Biochemist: The target is the replication protein A 14 kDa subunit from Daphnia: MQYPVKSSIRVIGTMLLAREYDNKDVCIMGYPQEVASNGRQFLLKTTDQKNIQVVLSQPIGEHLDGMVQVRGKFDGQRIQAESYNLLLPELTGDFDDNTYNEAVKFLSK

The starting nanobody, numbered sequentially along its chain, is: QVQLVESGGGLVQAGGSLRLSCAASGFTTPPLVVYWYRQAPGKEREWVAAINLDNGNTEYADSVKGRFTISRDNAKNTVYLQMNSLKPEDTAVYYCYVLSFFGYWGQGTQVTVSA

Computed backbone of the complex, before any changes:
């Protein structure tokens, strides 16, 4: 059985920092940094080079090496994550951050 | 396995027309945005046109506005670039870029416009 995926708005770091998506369900790509010792938070370096804190309801069960996509509610400071997807390095080797950022901004128009 | 296949390039005389295709397959989430870029020899890759597949909005670079039209066929998962009134300056390799869950580049198709 497949449930409908909860709608989320694809964003980049600049869009969150402009405070236009407070209390919205968002989807954002980036590179995990500084994972907390309890595994329930990490700093996400976004594709447009902004730092966004991510908070998880369950500890990370895997090493976060590479790019992730995070879905959750942006509370105005941090993303309260409902889920994340770790993207394997062989799938992200050709990722073009700049083109991605421009495409995401265009999607909102 | 995601695949993007560009086609429709070739050699054409100035004033002529070509239609490029970007056929997408293997996507597990729907494509959301398609861009066309081009890169002429010795130049940086430049943006040409965009389509938002959700709402149908389009945008064009000034250099092609009025001559090129981006469109889609959702039944075939294909986006087109209709290029009319071609000029030698339009000579380039044309690439599609597709945003869905991830962003994907095609391998490109050569367009050559002779005087």

Where does it sit?

Structural biologist: Mainly along the target's helical stretch from Thr99 to Leu107, with CDR3 reaching a hydrophobic patch of target Met29, Leu87, Leu91 and Phe95. All structures and binding outcomes here are computed, not measured.

Biochemist: Take the mutant with L32D and A50Y. What is the predicted impact on binding strength?

Structural biologist: It falls sharply. Binder Leu32 in CDR1 rests on target Leu107, and Ala50 in CDR2 on target Phe106. The mutant has no reliable pose. Aspartate may suit a greasy neighbor poorly, or tyrosine may be too bulky.

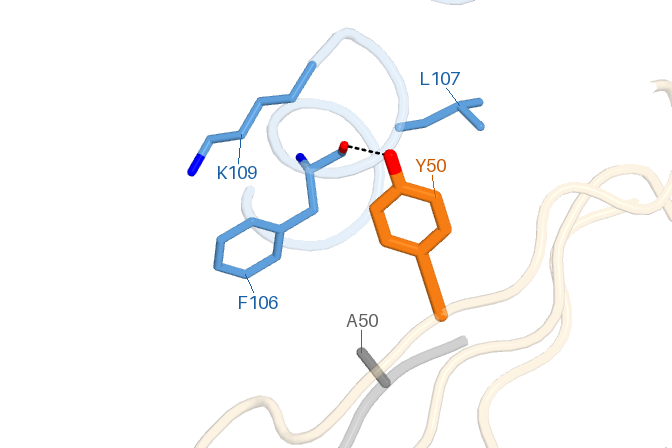
A50Y near target Phe106, Leu107 and Lys109, with the old side chain gray, the new one orange and target residues blue. Throughout, dashed lines are the polar contacts of just the one model drawn; only those that persist from model to model count as bonds in the text.

Biochemist: Would Y97D with S100A be predicted to bind any differently from the starting design?

Structural biologist: Yes, far more weakly. In CDR3, Tyr97 lies against target Thr99, while Ser100 grazes target Arg10. No clear pose emerges. Trading a packed ring for a charge seems the likelier cause, though both changed together.

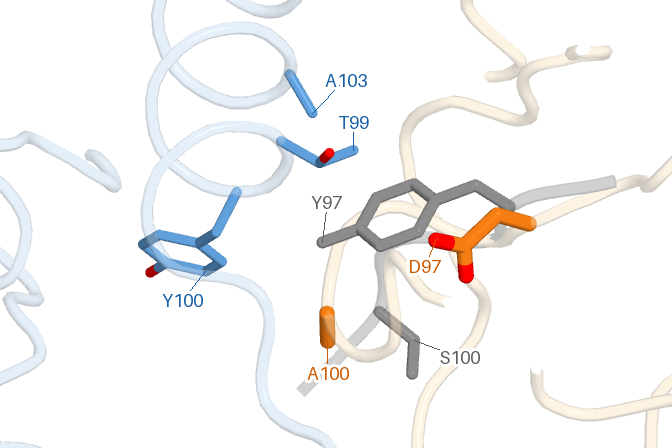
Y97D and S100A, overlaid on the earlier pose, with target Thr99, Tyr100 and Ala103.

Biochemist: What is the expected outcome of F102L with G103R?

Structural biologist: Probably much diminished binding. CDR3's Phe102 covers the hydrophobic patch, and its neighbor Gly103 just brushes target Phe95. The mutant cannot be placed with confidence. Leucine might cover too little, or arginine might not fit.

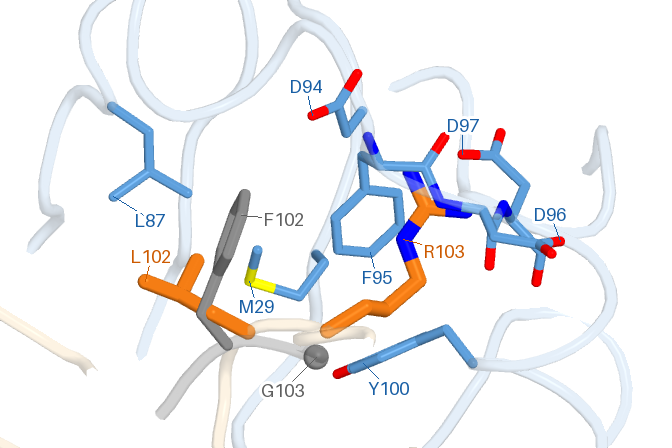
F102L and G103R, overlaid on the earlier pose, with target Met29, Leu87 and Phe95.

Biochemist: Is N55F with E59F predicted to be better, worse or the same?

Structural biologist: Much worse, with no dependable pose. In CDR2, Asn55 hydrogen-bonds to the backbone of target Lys109, and Glu59 leans on target Phe106. Phenylalanine cannot make that bond, and two added rings may crowd the site.

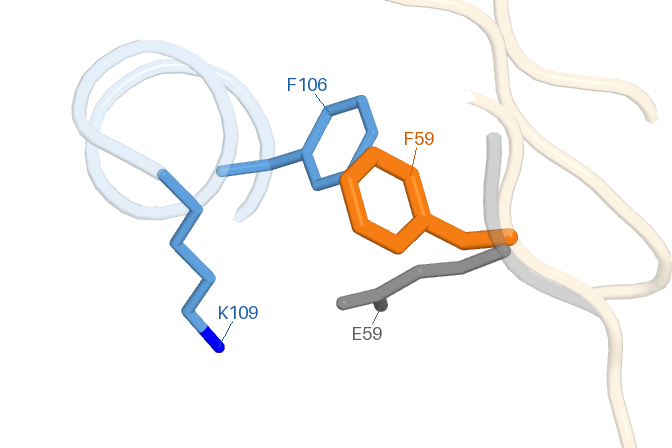
E59F, overlaid on the earlier pose, with target Phe106 and Lys109.

Biochemist: What do T28S and F102L do to the modelled interaction?

Structural biologist: They tighten it, and this becomes the best design so far. CDR1 position 28 has no steady contact either way. Binder Leu102 keeps target Leu91 and Phe95 but gives up Met29 and Leu87, while binder Tyr97 gains a hydrogen bond to the backbone of target Tyr100. Perhaps the smaller side chain lets CDR3 settle, although neither substitution is isolated. Since leucine is tolerated here, G103R looks responsible for the earlier loss.

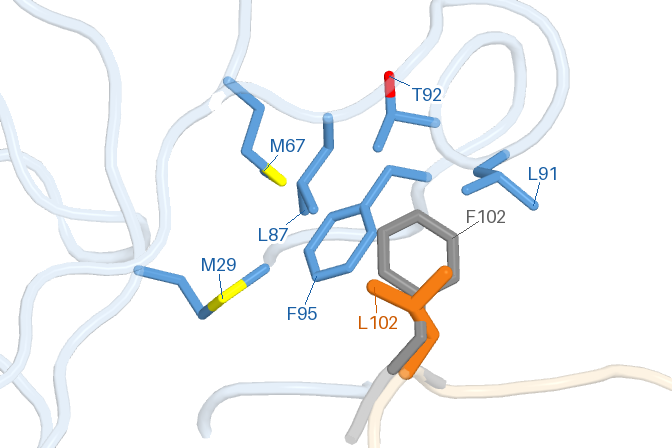
F102L with target Met29, Leu87, Leu91 and Phe95.

Biochemist: On that new background, how do Y97F and S100D affect predicted binding strength?

Structural biologist: It drops steeply, and the pose becomes uncertain. Phenylalanine lacks the hydroxyl that binder Tyr97 presumably uses for its new bond. Binder Ser100 now bonds through its backbone to target Arg10, and aspartate might disturb that arrangement.

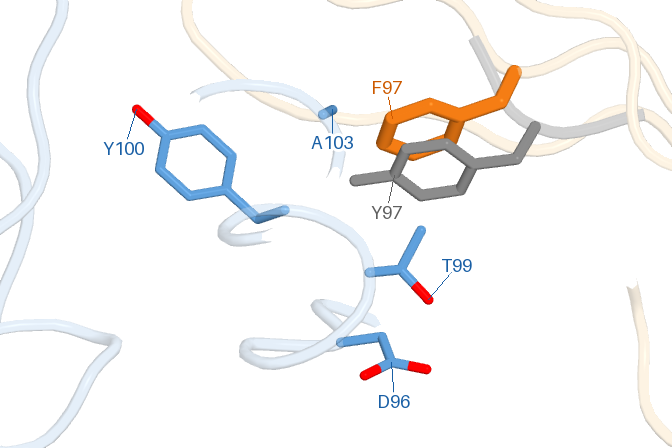
Y97F with target Asp96, Thr99, Tyr100 and Ala103.

Biochemist: Would Y35A with L99S change the modelled binding?

Structural biologist: Yes, it is far weaker, without a trustworthy pose. CDR1's Tyr35 touches target Glu102, Ala103 and Phe106, hydrogen-bonding to the backbone of the first two. CDR3's Leu99 nestles against target Tyr100, Ala103 and Val104. Shrinking both probably hollows out the center of the interface.

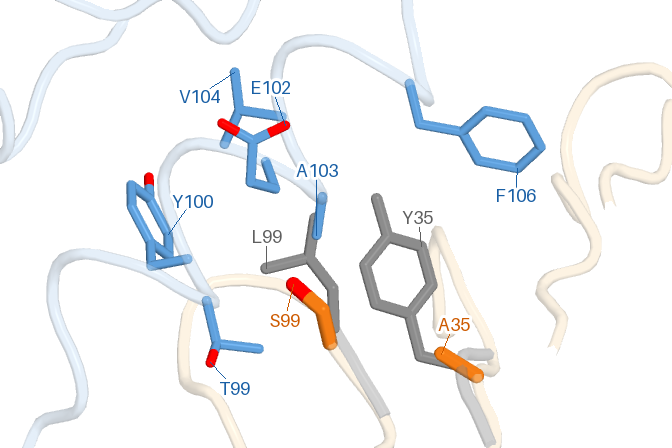
Y35A and L99S, overlaid on the earlier pose, with target Tyr100, Glu102, Ala103, Val104 and Phe106.

Biochemist: What should we expect from S28K with N52D?

Structural biologist: Probably much poorer binding, with no settled pose. Binder Ser28 has no lasting contact, but CDR2's Asn52 lies against target Phe106 and Leu107 and hydrogen-bonds to the latter's backbone. That makes N52D the stronger suspect.

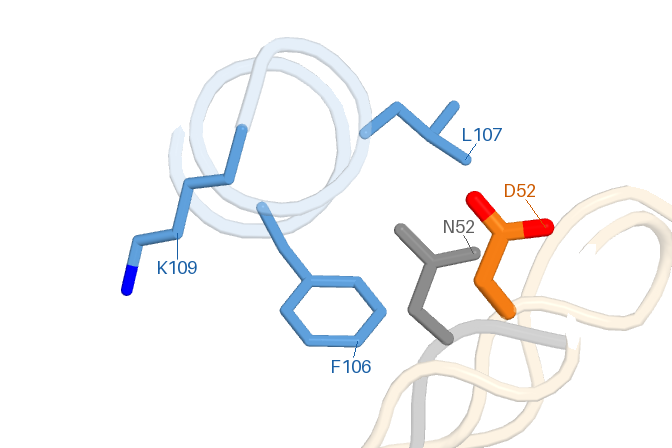
N52D with target Phe106, Leu107 and Lys109.

Biochemist: How does Y35R with F101T compare with the best design so far?

Structural biologist: It is predicted to be far worse, and its placement is unclear. Arginine puts a charge where binder Tyr35 meets the helix. Threonine removes CDR3's Phe101 ring from target Gln69 and Leu87, and might shift its backbone bond to target Arg10. Either could matter.

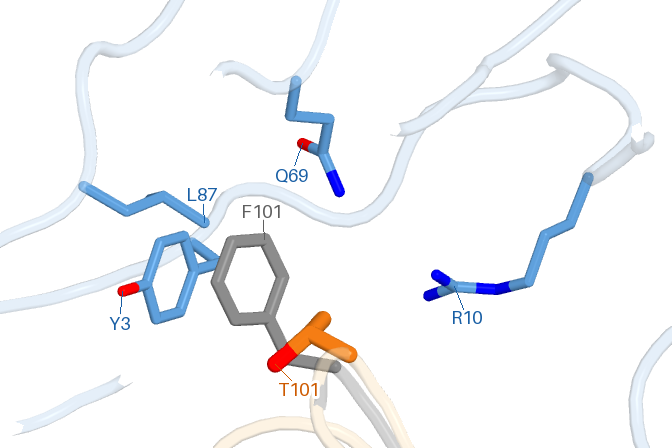
F101T, overlaid on the earlier pose, with target Arg10, Gln69 and Leu87.

Biochemist: What does N52D alone do to the interaction?

Structural biologist: It loosens it greatly in the prediction, again leaving no credible pose, so S28K is not needed to explain the earlier result. Binder Asn52 probably donates a hydrogen bond to the carbonyl of target Leu107. Aspartate has nearly the same shape, but cannot donate and brings a charge against hydrophobic residues.

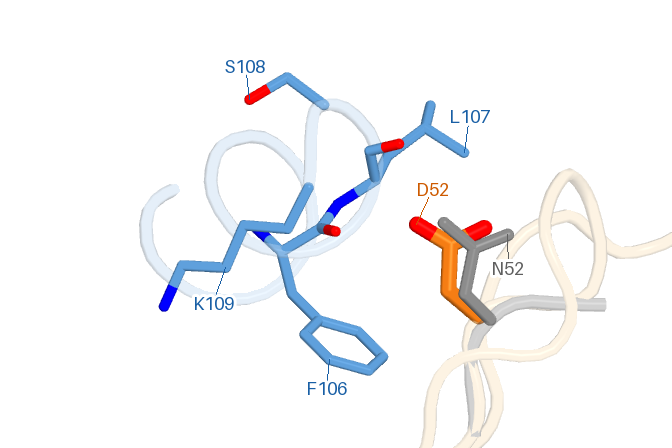
N52D, overlaid on the earlier pose, with target Phe106, Leu107, Ser108 and Lys109.

Biochemist: What is the computed effect of N57Y on binding strength?

Structural biologist: It is essentially unaffected, so the substitution is not kept. CDR2's Asn57 hydrogen-bonds to the backbone of target Lys109, whereas tyrosine lies against target Phe106 and Lys109. The new packing seems to offset the lost bond.

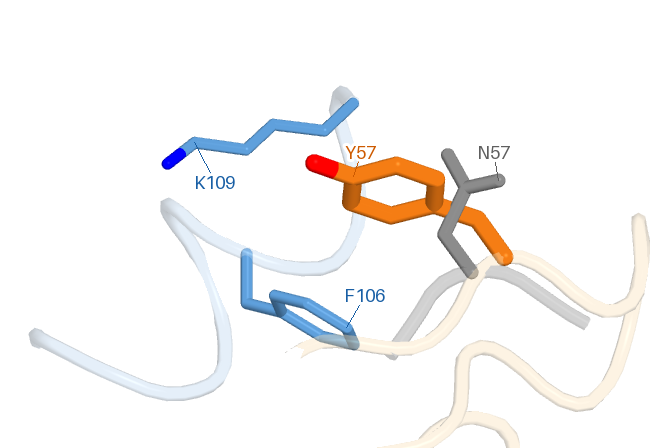
N57Y with target Phe106 and Lys109.

Biochemist: Would V33G be expected to bind any differently?

Structural biologist: Yes, more strongly, and it is carried forward. CDR1's Val33 sits on target Phe106 and Leu107, while glycine only skims Leu107. However, framework Tyr37 gains a hydrogen bond to target Glu102, and binder Leu99 now reaches Leu107. Binder Tyr35 lets go of Glu102, and Asn55 loses its bond to target Lys109. Removing the valine may let the helix seat more comfortably.

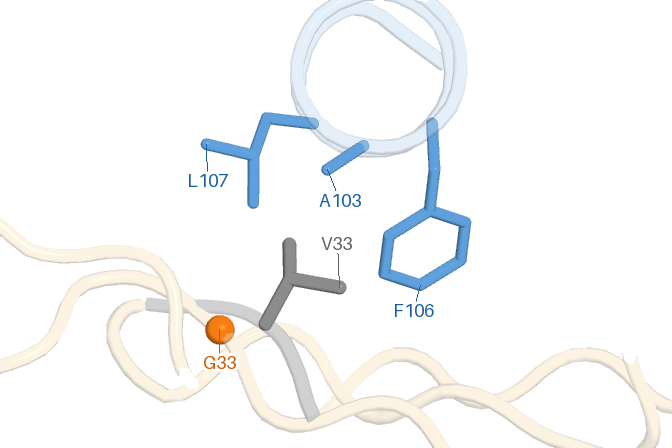
V33G with target Ala103, Phe106 and Leu107.

Biochemist: With Gly33 in the binder, what is the expected outcome of Y35V and L102F?

Structural biologist: Probably much diminished binding. Binder Val35 still touches target Ala103, but loses the backbone bond and the contact with Phe106. Binder Ala50 and Asn52 also lose their packing. Restoring binder Phe102 adds contacts with target Leu87 and Thr92, Trp47 finds target Phe106, and Asn57 bonds to target Lys109, yet these gains do not compensate. I suspect the missing tyrosine, though the reversion may contribute.

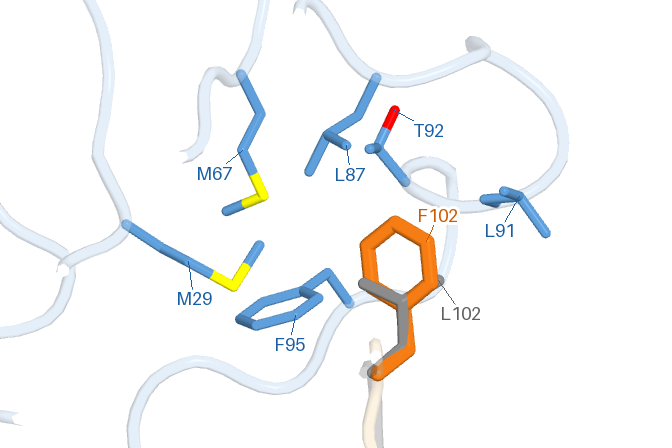
L102F with target Leu87, Leu91, Thr92 and Phe95.

Biochemist: Does Y35A with Y97D come out better, worse or the same in the prediction?

Structural biologist: Far worse, with no convincing pose. Both binder tyrosines now touch target Ala103, with Tyr35 also on Phe106 and Tyr97 on Thr99. Alanine and aspartate probably leave much of that helix face uncovered.

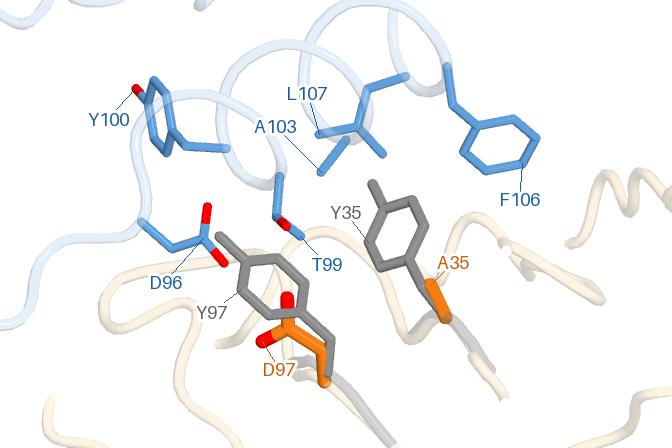
Y35A and Y97D, overlaid on the earlier pose, with target Thr99, Ala103 and Phe106.

Biochemist: And what do Y35H and Y97S do to the modelled interaction?

Structural biologist: They loosen it severely, leaving the pose unresolved. Histidine keeps a ring but may be too short to reach the backbone of target Ala103, and serine offers a hydroxyl with little surface for target Thr99.

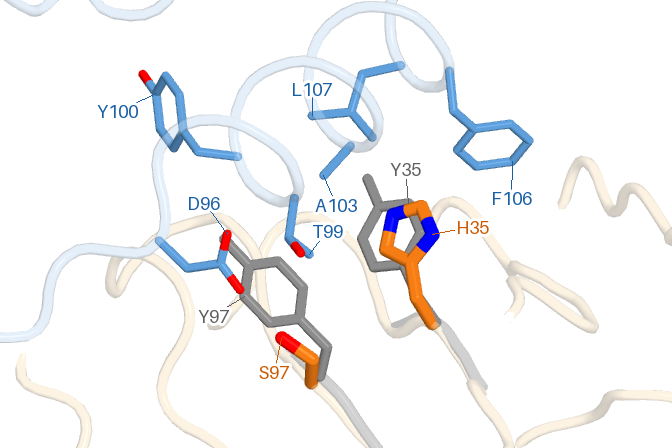
Y35H and Y97S, overlaid on the earlier pose, with target Thr99, Ala103 and Phe106.

Biochemist: How does predicted binding strength respond to G33N with Y97Q?

Structural biologist: It decreases greatly, and no firm pose appears. Asparagine puts a polar side chain beside target Leu107, where removing valine helped. Glutamine replaces the binder's flat ring on target Thr99 and Ala103 with a flexible chain. Their effects cannot be separated.

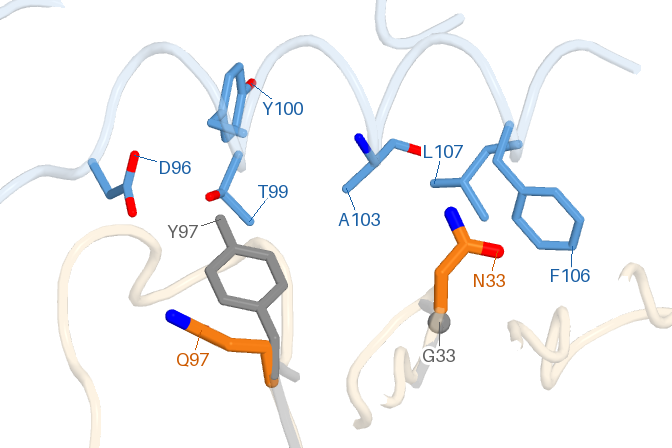
G33N and Y97Q, overlaid on the earlier pose, with target Thr99, Ala103 and Leu107.

Biochemist: Would L32E with F101G differ in predicted binding from the best design so far?

Structural biologist: Yes, it binds more strongly, and both are kept. Binder position 32 leaves target Leu107 and, as glutamate, forms a salt bridge with target Arg10. Binder Gly101 gives up the ring's packing on target Gln69 and Leu87, only grazing Arg10, Gln69 and Tyr100. Binder Asn57 bonds to the backbone of target Lys109. The salt bridge plausibly helps, perhaps given room by glycine, but neither substitution is isolated. In hindsight, the earlier L32D and F101T losses may owe more to their partner substitutions.

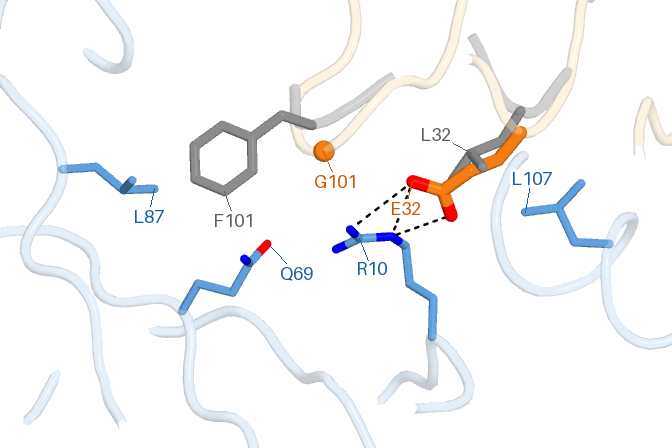
L32E and F101G with target Arg10, Gln69, Leu87 and Leu107.

Biochemist: From there, what is the expected outcome of Y35H with L99E?

Structural biologist: Probably far weaker binding, with no reliable pose. Binder Leu99 sits among target Tyr100, Ala103, Val104 and Leu107, where burying a carboxylate should be costly. Histidine may also forfeit the bond from binder Tyr35 to Ala103.

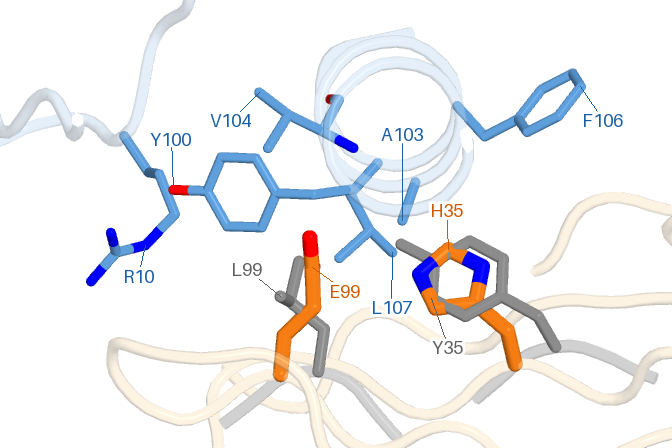
Y35H and L99E, overlaid on the earlier pose, with target Tyr100, Ala103, Val104, Phe106 and Leu107.

Biochemist: Which design is best overall?

Structural biologist: The one carrying T28S, L32E, V33G, F101G and F102L. It has a confidently modelled interface and is predicted to bind far better than the start: QVQLVESGGGLVQAGGSLRLSCAASGFSTPPEGVYWYRQAPGKEREWVAAINLDNGNTEYADSVKGRFTISRDNAKNTVYLQMNSLKPEDTAVYYCYVLSGLGYWGQGTQVTVSA

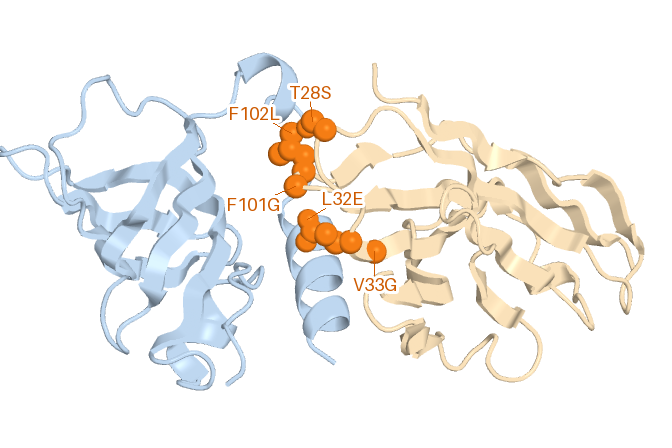
The final complex, with the target pale blue, the binder pale orange and side chains that differ from the start as orange spheres.

Biochemist: So what does this target want from a binder?

Structural biologist: The predictions favor covering its helix with binder Tyr35, Tyr97 and Leu99. Every mutant replacing one fares much worse, though always alongside another substitution. They also favor hydrogen bonds from binder Tyr35 and Asn52 to the backbone of target Ala103 and Leu107, and from binder Tyr37 to target Glu102.

Around that core, they favor glycine at binder position 33, leucine at 102 against target Leu91 and Phe95, and glutamate at 32 facing target Arg10, paired with glycine at 101. Binder position 57 accepts asparagine or tyrosine.

The clearest thing to avoid is aspartate at binder position 52. Small or charged replacements at 35, 97 and 99 also look unfavorable, as, less certainly, does bulk at 50 or 103.